Side-chain changes in an antibody Fv against a YdhG-like protein

The target is a YdhG-like domain-containing protein from Actinomycetota, and the sequence shown may be just one domain of it. The site is a largely helical surface, mixing nonpolar and charged side chains, with a loop alongside.

Target sequence: MSKREVDSYIANQSEPNKSNLKLMRQLILEIEPTLKQGIAYGIPAFKLDKDVVCGIAARKNGCSFYPFSGSVLAALRTDLVKYKQTKSALHFQTPLPKTLVRKLMTQRMVQIMVKKKRK

Starting Fv: VH: QITLKESGPTLVKPTQTLTLTCTFSGFSPSAPYVGVSWIRQPPGKALEWLASIWWNDKKYNNPSLKSRLTVTKDTSKNQVVLTMTNMDPVDTATYYCARNLNGFHLFPALGIWGQGTLVTVSS VL: DIQMTQSPSSLSTSVGDRVTITCRASQDIDYGLAWYQQKPGKAPKLLIYAALLLESGVASRFSGSGSGTDFTFTISSLQPEDVATYFCQQNYDSTYTFGQGTKLEIK

Folding the sequences together gives this model.
Amino acid sequence: MSKREVDSYIANQSEPNKSNLKLMRQLILEIEPTLKQGIAYGIPAFKLDKDVVCGIAARKNGCSFYPFSGSVLAALRTDLVKYKQTKSALHFQTPLPKTLVRKLMTQRMVQIMVKKKRK
Amino acid sequence: QITLKESGPTLVKPTQTLTLTCTFSGFSPSAPYVGVSWIRQPPGKALEWLASIWWNDKKYNNPSLKSRLTVTKDTSKNQVVLTMTNMDPVDTATYYCARNLNGFHLFPALGIWGQGTLVTVSS
Amino acid sequence: DIQMTQSPSSLSTSVGDRVTITCRASQDIDYGLAWYQQKPGKAPKLLIYAALLLESGVASRFSGSGSGTDFTFTISSLQPEDVATYFCQQNYDSTYTFGQGTKLEIK
């Protein structure tokens, strides 16, 4: 699991996706600096211990943010009304706002922590 | 073991400046993501946050008291210092220092508290 | 400025009863809420952080729920040692705000 693998993935993207992914990585790590970055499922992913918190990827037209939890997207439906999404991904053409990324990450991190406390 | 202890005067006259020191052990105030906060509680009343200082020297003051408060840290002495100017009898309270909980940084809760020190402001 | 409205201000109930205390935030604070217990003459003690998560060493009869603006603290079966004042606190932003507290007594 390596920052270099993420660097390589992002470096191979065309603009504007390359710049947008750089900004999104920076934002994710500003929100939770202790996340470990690497490639998972073929894309940049950010982990808390063994659990994936989120991922980002380039697409032909724009980028995607993956919360790795379908219930996270459903829970934030009203916050996401102006963004195109699939079942598992949120699409963006410019970096997502910090407050939105914080909500997406927080929902997932709380899910992870609740599961750990139940053990 | 992590501990914090407040020290300073217990009696202050109106208009004087209060200086309180939080001395702690078991952590550095410059360790990543550490924050030390000051909270007060007038007798029988609610807790009120005063100020915080974070590992990266970011400082935050309660807006209702902003010009009266200064918070600084001295990493070599393991201390955080609160200064509060123009004391008034309504500022009579127990003053606590506290630090954030380890290992959860998104919404840092005050996991570890000092015992508190009562400061009385009276002529 | 984020305001926290805590209710009730006091509560008297019997050992073994379920206790419920609520907090409402003046804006969406996500999971940025903590619950503290304070016994007379003592510093506050953190019970619950991130609205839902029990602090290490805290009894399992304590729990928290909610997100956004409406939050609930529950004691599933009140014990004599739970007599205290309880505070909620937002820690969503850098300007922490406490609720006014709930004094819990046993009948």

All structures and effects described here are computed from models of the interface, and none is measured. Binder residues carry H: for the heavy chain or L: for the light chain, target residues have no prefix, and numbering is sequential along each chain. Each step makes one mutation in the parent sequence, meaning the best design so far.

Against the target, the L:p.Leu53Trp form is predicted to perform far worse than the starting Fv. In CDR-L2, L:Leu53 rests against the helical residues Met113 and Val114. With tryptophan, the binder cannot be placed reliably on the target, perhaps because the indole is too bulky for this spot.

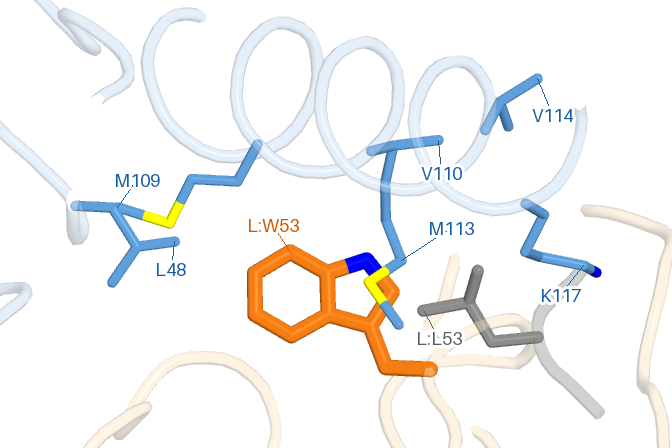
L:p.Leu53Trp near Met113 and Val114, with the old side chain gray, the new one orange and target residues blue. Each close-up shows one of several predicted models, with close polar atoms joined by dashes; some don't hold up in repeat predictions, and the text doesn't count them.

H:p.Phe104Tyr, when placed in the parent sequence, shifts predicted binding favorably. This CDR-H3 phenylalanine touches Met113, whereas tyrosine also reaches Leu48. H:His105 and H:Leu106 gain backbone hydrogen bonds to Glu32, although H:Leu106 loses Met109. The loop appears better seated, and the mutation is kept.

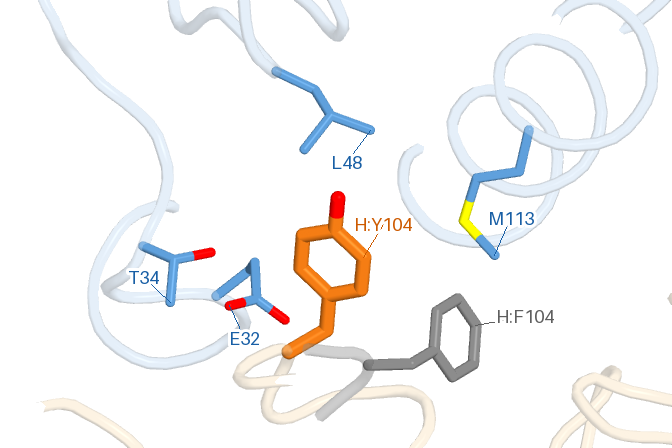
H:p.Phe104Tyr with Glu32, Thr34, Leu48 and Met113.

With H:p.Tyr104His, the binder is expected to bind less avidly. The smaller, more polar ring only grazes Leu48 and Met113, and H:His105 loses its backbone bond to Glu32. H:Leu106 regains Met109, apparently too little compensation, so tyrosine stays.

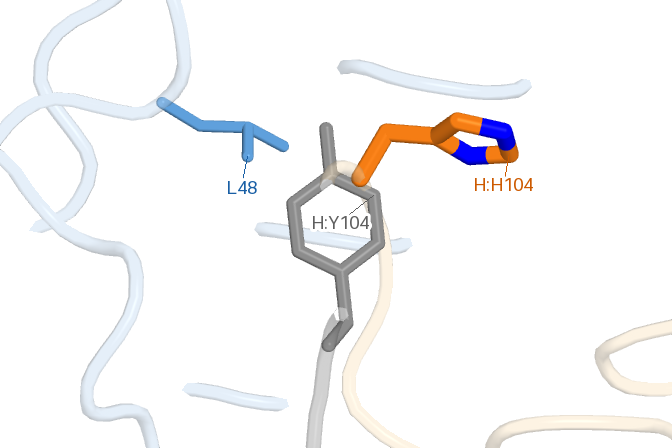
H:p.Tyr104His beside Leu48, with the old binder overlaid on the new pose.

The computed effect of L:p.Asn91Asp on binding is positive. The mutation puts a negative charge in CDR-L3, but neither residue contacts the target consistently, so the contacts leave the gain unexplained. Aspartate joins the parent sequence.

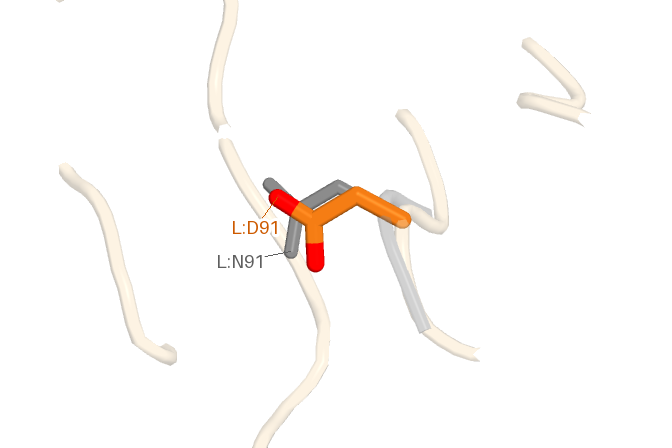
L:p.Asn91Asp, with no target residue near enough to draw.

The L:p.Gly32Ser form is predicted to perform on a par with the parent sequence. Glycine in CDR-L1 makes no lasting target contact, while serine hydrogen-bonds to Arg102. However, L:Tyr92 loses its backbone bond to that same arginine, suggesting an even exchange. Glycine is retained.

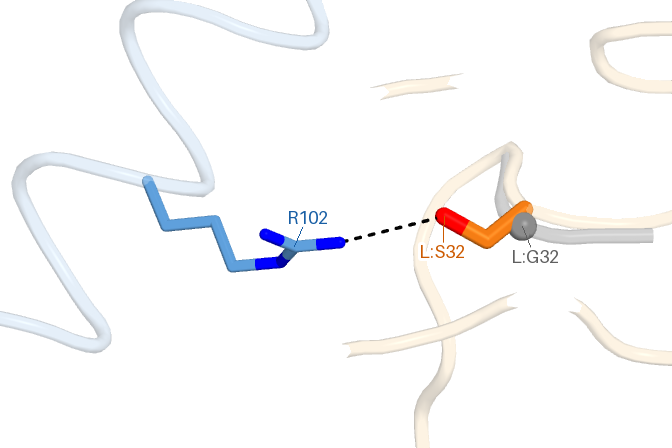
L:p.Gly32Ser beside Arg102.

Placed in the parent sequence, H:p.Gly35Leu shifts modelled binding favorably. Neither residue at this CDR-H1 position holds a contact with the target. Leucine might support the neighboring loops from within the Fv, but that is conjecture. The mutation is carried forward.

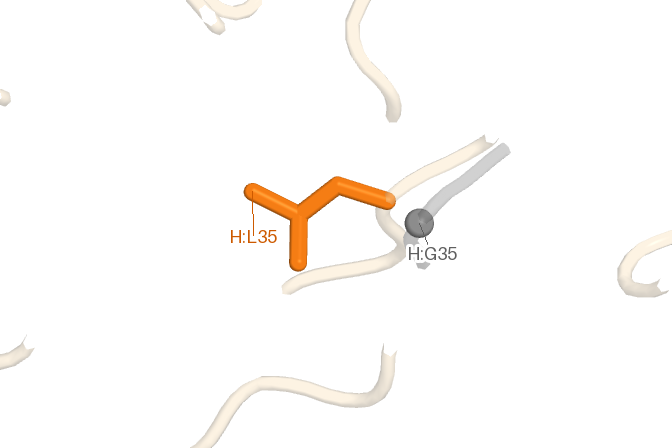
H:p.Gly35Leu, with no target residue close enough to show.

With H:p.Leu106Tyr, the binder is expected to bind far less avidly. In the current parent sequence, this CDR-H3 leucine nestles against Ile31 and Arg102. Tyrosine keeps the backbone bond to Glu32 but lies against Glu32, Thr106 and Met109 instead. H:Tyr104 loses Leu48, and H:His105 loses its bond to the Ile31 backbone. The larger ring seems to displace the loop, outweighing new hydrogen bonds from L:Tyr31 to Gln107 and L:Tyr49 to Lys117. Leucine stays.

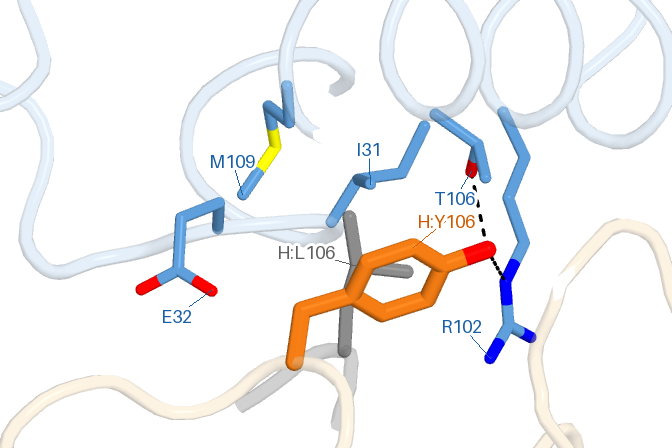
H:p.Leu106Tyr among Ile31, Glu32, Arg102, Thr106 and Met109.

The predicted effect of L:p.Asp30Ser on binding is neutral. The CDR-L1 aspartate lies against Lys103 and Thr106, whereas serine merely brushes Thr106. H:His105 gains contact with Glu32, and L:Asp28 settles against Lys103 but also approaches the like-charged Asp79. These shifts may cancel, and the parent sequence stands.

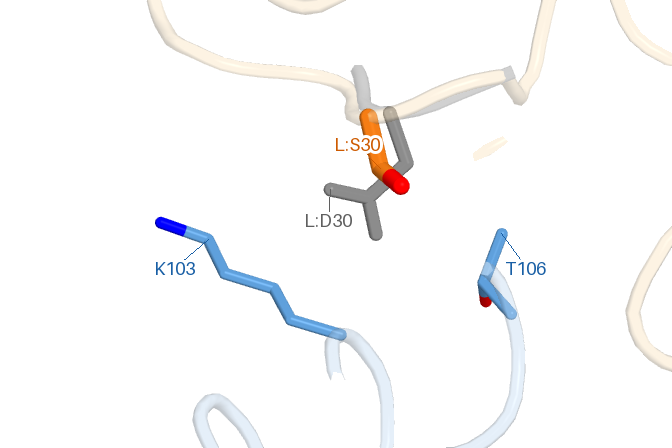
L:p.Asp30Ser with Lys103 and Thr106.

Against the target, the H:p.Tyr104Phe form is computed to perform about as well as the parent sequence. Phenylalanine now matches tyrosine's contacts with Leu48, Met109 and Met113 and adds Glu32, while L:Leu52 gains Val114. In the starting Fv it did not reach Leu48, which suggests that this contact matters more than the hydroxyl. Tyrosine remains.

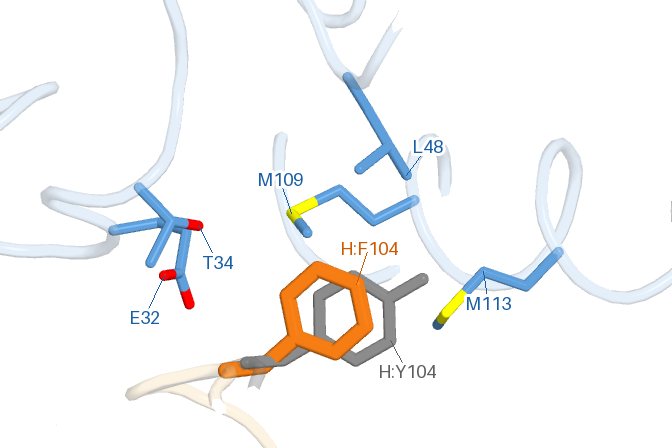
H:p.Tyr104Phe with Glu32, Leu48, Met109 and Met113.

H:p.Leu106Trp shifts predicted binding very unfavorably. Tryptophan trades leucine's fit against Ile31 and Arg102 for Glu32 and Met109, and its backbone bond moves from Glu32 to Arg102. H:His105 touches Glu32 but loses its backbone bond there, and H:Phe107 leaves Val110 and Met113, although L:Tyr31 gains a bond to Gln107. As with tyrosine, bulk probably unseats CDR-H3, and the mutation is dropped.

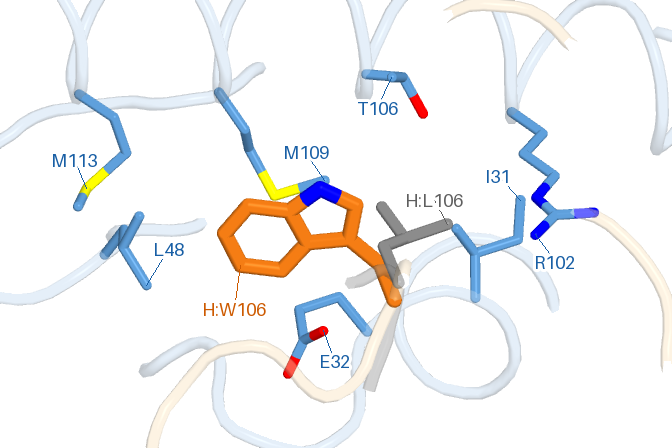
H:p.Leu106Trp among Ile31, Glu32, Arg102 and Met109.

With L:p.Tyr31Val, the binder is expected to bind much as before. The CDR-L1 tyrosine covers Thr106 and Val110, which the shorter valine scarcely reaches. New contacts from L:Leu52 to Val110 and H:Tyr104 to Thr34 may make up the difference. The parent sequence is unchanged.

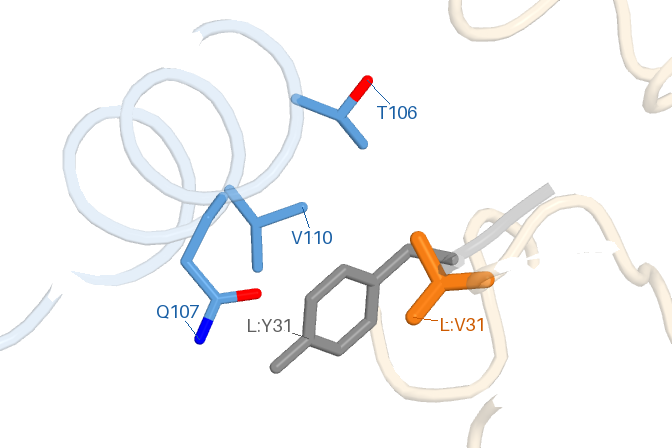
L:p.Tyr31Val with Thr106, Gln107 and Val110.

The modelled effect of L:p.Leu52Ile on binding is neutral. Leucine in CDR-L2 only skims Val110 and Val114, and its isomer meets both more fully. Closer nonpolar contact brings no evident benefit here, so leucine is kept.

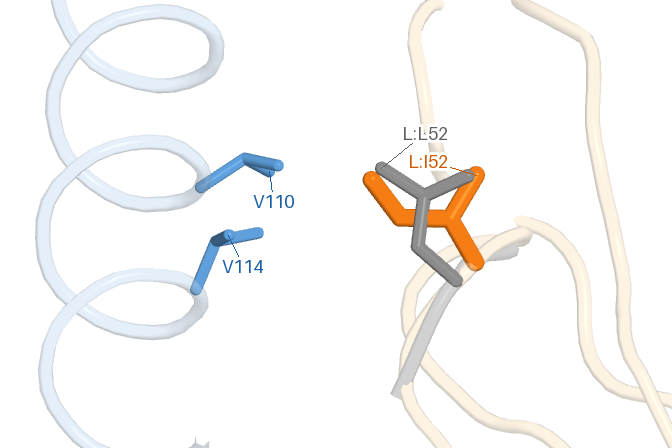
L:p.Leu52Ile beside Val110 and Val114.

The L:p.Tyr31Phe form is predicted to perform level with the parent sequence. Phenylalanine preserves the contacts with Thr106 and Val110 and adds Gln107. Together with the valine result, this implies that neither hydroxyl nor ring is essential. The mutation is not adopted.

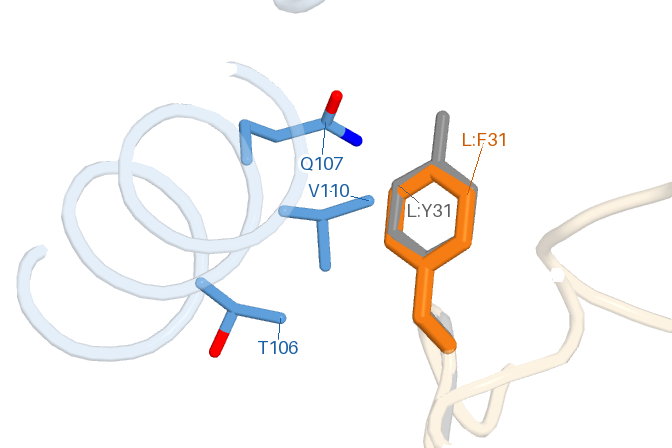
L:p.Tyr31Phe with Thr106, Gln107 and Val110.

H:p.Tyr104Asp, when placed in the parent sequence, shifts computed binding sharply for the worse. Tyrosine lies over Leu48, Met109 and Met113, whereas the aspartate variant yields no trustworthy bound arrangement. Burying a carboxylate against this nonpolar patch would probably be costly. Tyrosine stays.

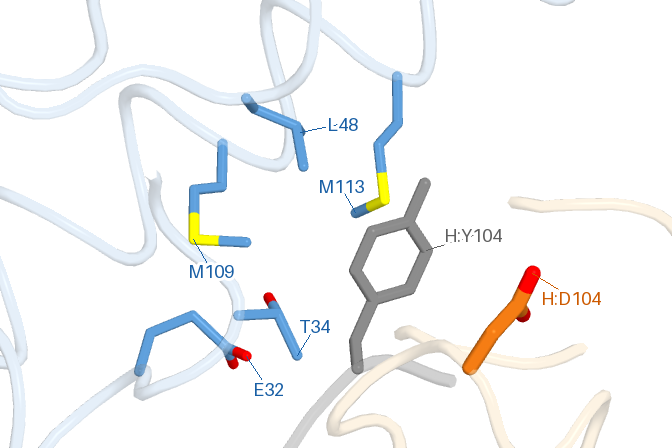
H:p.Tyr104Asp overlaid on the earlier design's pose, near Leu48, Met109 and Met113.

With H:p.Tyr33Gly, the binder is expected to bind less avidly. This CDR-H1 tyrosine leans on Pro33 and Thr34 in the target loop and hydrogen-bonds to the Pro33 backbone. Glycine retains only a glancing contact with Thr34. New contacts from H:Trp55 to Pro33 and H:Leu106 to Met109 apparently cannot replace the side chain, and the mutation is discarded.

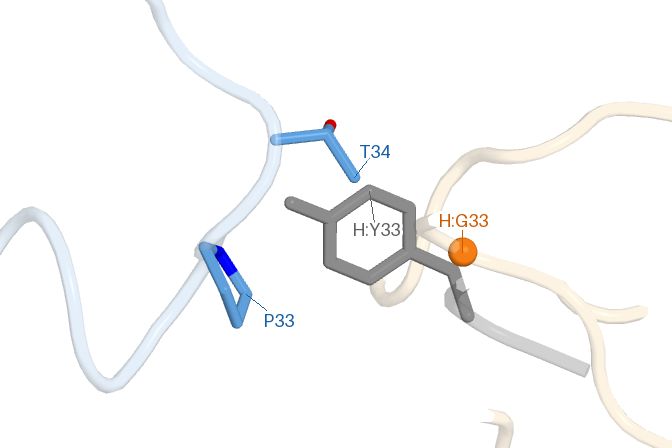
H:p.Tyr33Gly beside Pro33 and Thr34.

The predicted effect of H:p.Tyr104Val on binding is neutral. Valine gives up Met113 but still meets Leu48 and Met109, and H:Leu106 also gains Met109. Nonpolar contact thus seems to count for more here than aromaticity. The parent sequence stands.

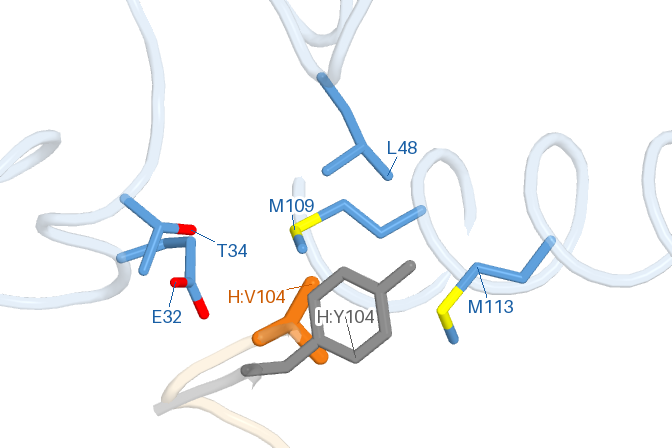
H:p.Tyr104Val with Leu48, Met109 and Met113.

Against the target, the H:p.His105Arg form is modelled as performing on a par with the parent sequence. Arginine keeps this CDR-H3 position's backbone bond to Glu32 and its contact with Pro33 but loses the bond to the Ile31 backbone, while H:Tyr104 gains Thr34. A main-chain bond can survive a change of side chain, which may explain the tolerance. Histidine is retained.

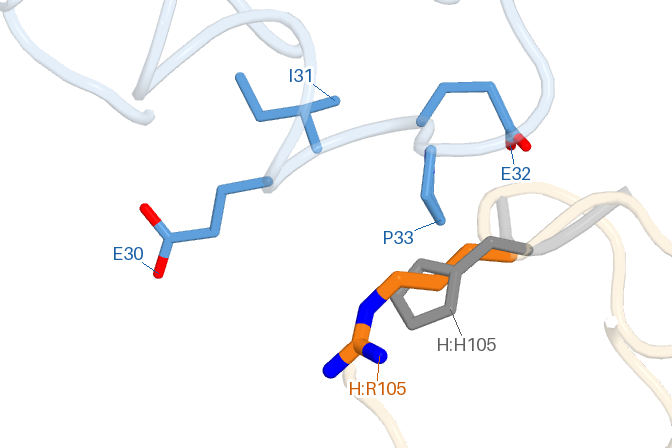
H:p.His105Arg with Glu30, Ile31, Glu32 and Pro33.

The best design overall is H:p.Gly35Leu + H:p.Phe104Tyr + L:p.Asn91Asp. It is predicted to bind far better than the starting Fv, and its interface is modelled with confidence.

Final Fv: VH: QITLKESGPTLVKPTQTLTLTCTFSGFSPSAPYVLVSWIRQPPGKALEWLASIWWNDKKYNNPSLKSRLTVTKDTSKNQVVLTMTNMDPVDTATYYCARNLNGYHLFPALGIWGQGTLVTVSS VL: DIQMTQSPSSLSTSVGDRVTITCRASQDIDYGLAWYQQKPGKAPKLLIYAALLLESGVASRFSGSGSGTDFTFTISSLQPEDVATYFCQQDYDSTYTFGQGTKLEIK

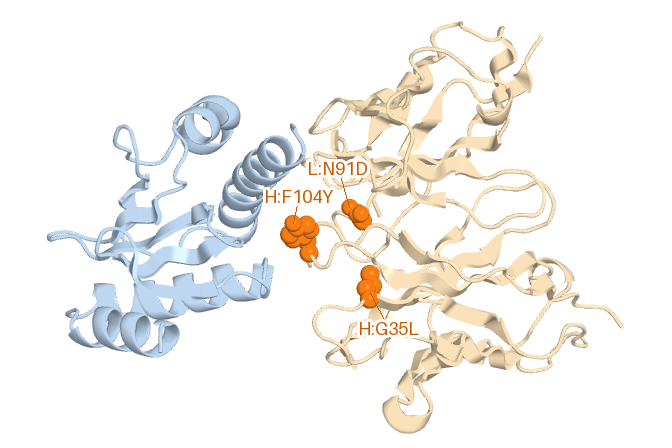
The final complex, with the target pale blue, the binder pale orange and side chains that differ from the start as orange spheres.

The predictions favor a binder whose CDR-H3 spans the target's loop and helical face. H:104 needs a hydrophobic side chain that reaches Leu48, with tyrosine, phenylalanine and valine all serving in the final background. H:106 is best as leucine among the residues tried, fitting against Ile31 and Arg102 while its backbone and that of H:105 bond to Glu32. Tyrosine is favored at H:33 against Pro33 and Thr34, and leucine at L:53 against Met113 and Val114. H:Leu35 and L:Asp91 help without steady target contact.

The modelled interface also includes H:Phe107 on the helical face, a salt bridge from L:Asp28 to Lys103, and backbone bonds from L:Leu54 to Lys117 and L:Tyr92 to Arg102, though no step varies these residues. Positions L:30, L:31, L:32, L:52 and H:105 tolerate the substitutions tried without gain. The predictions argue against histidine at H:104 and glycine at H:33, and most strongly against aspartate at H:104, large aromatics at H:106 and tryptophan at L:53.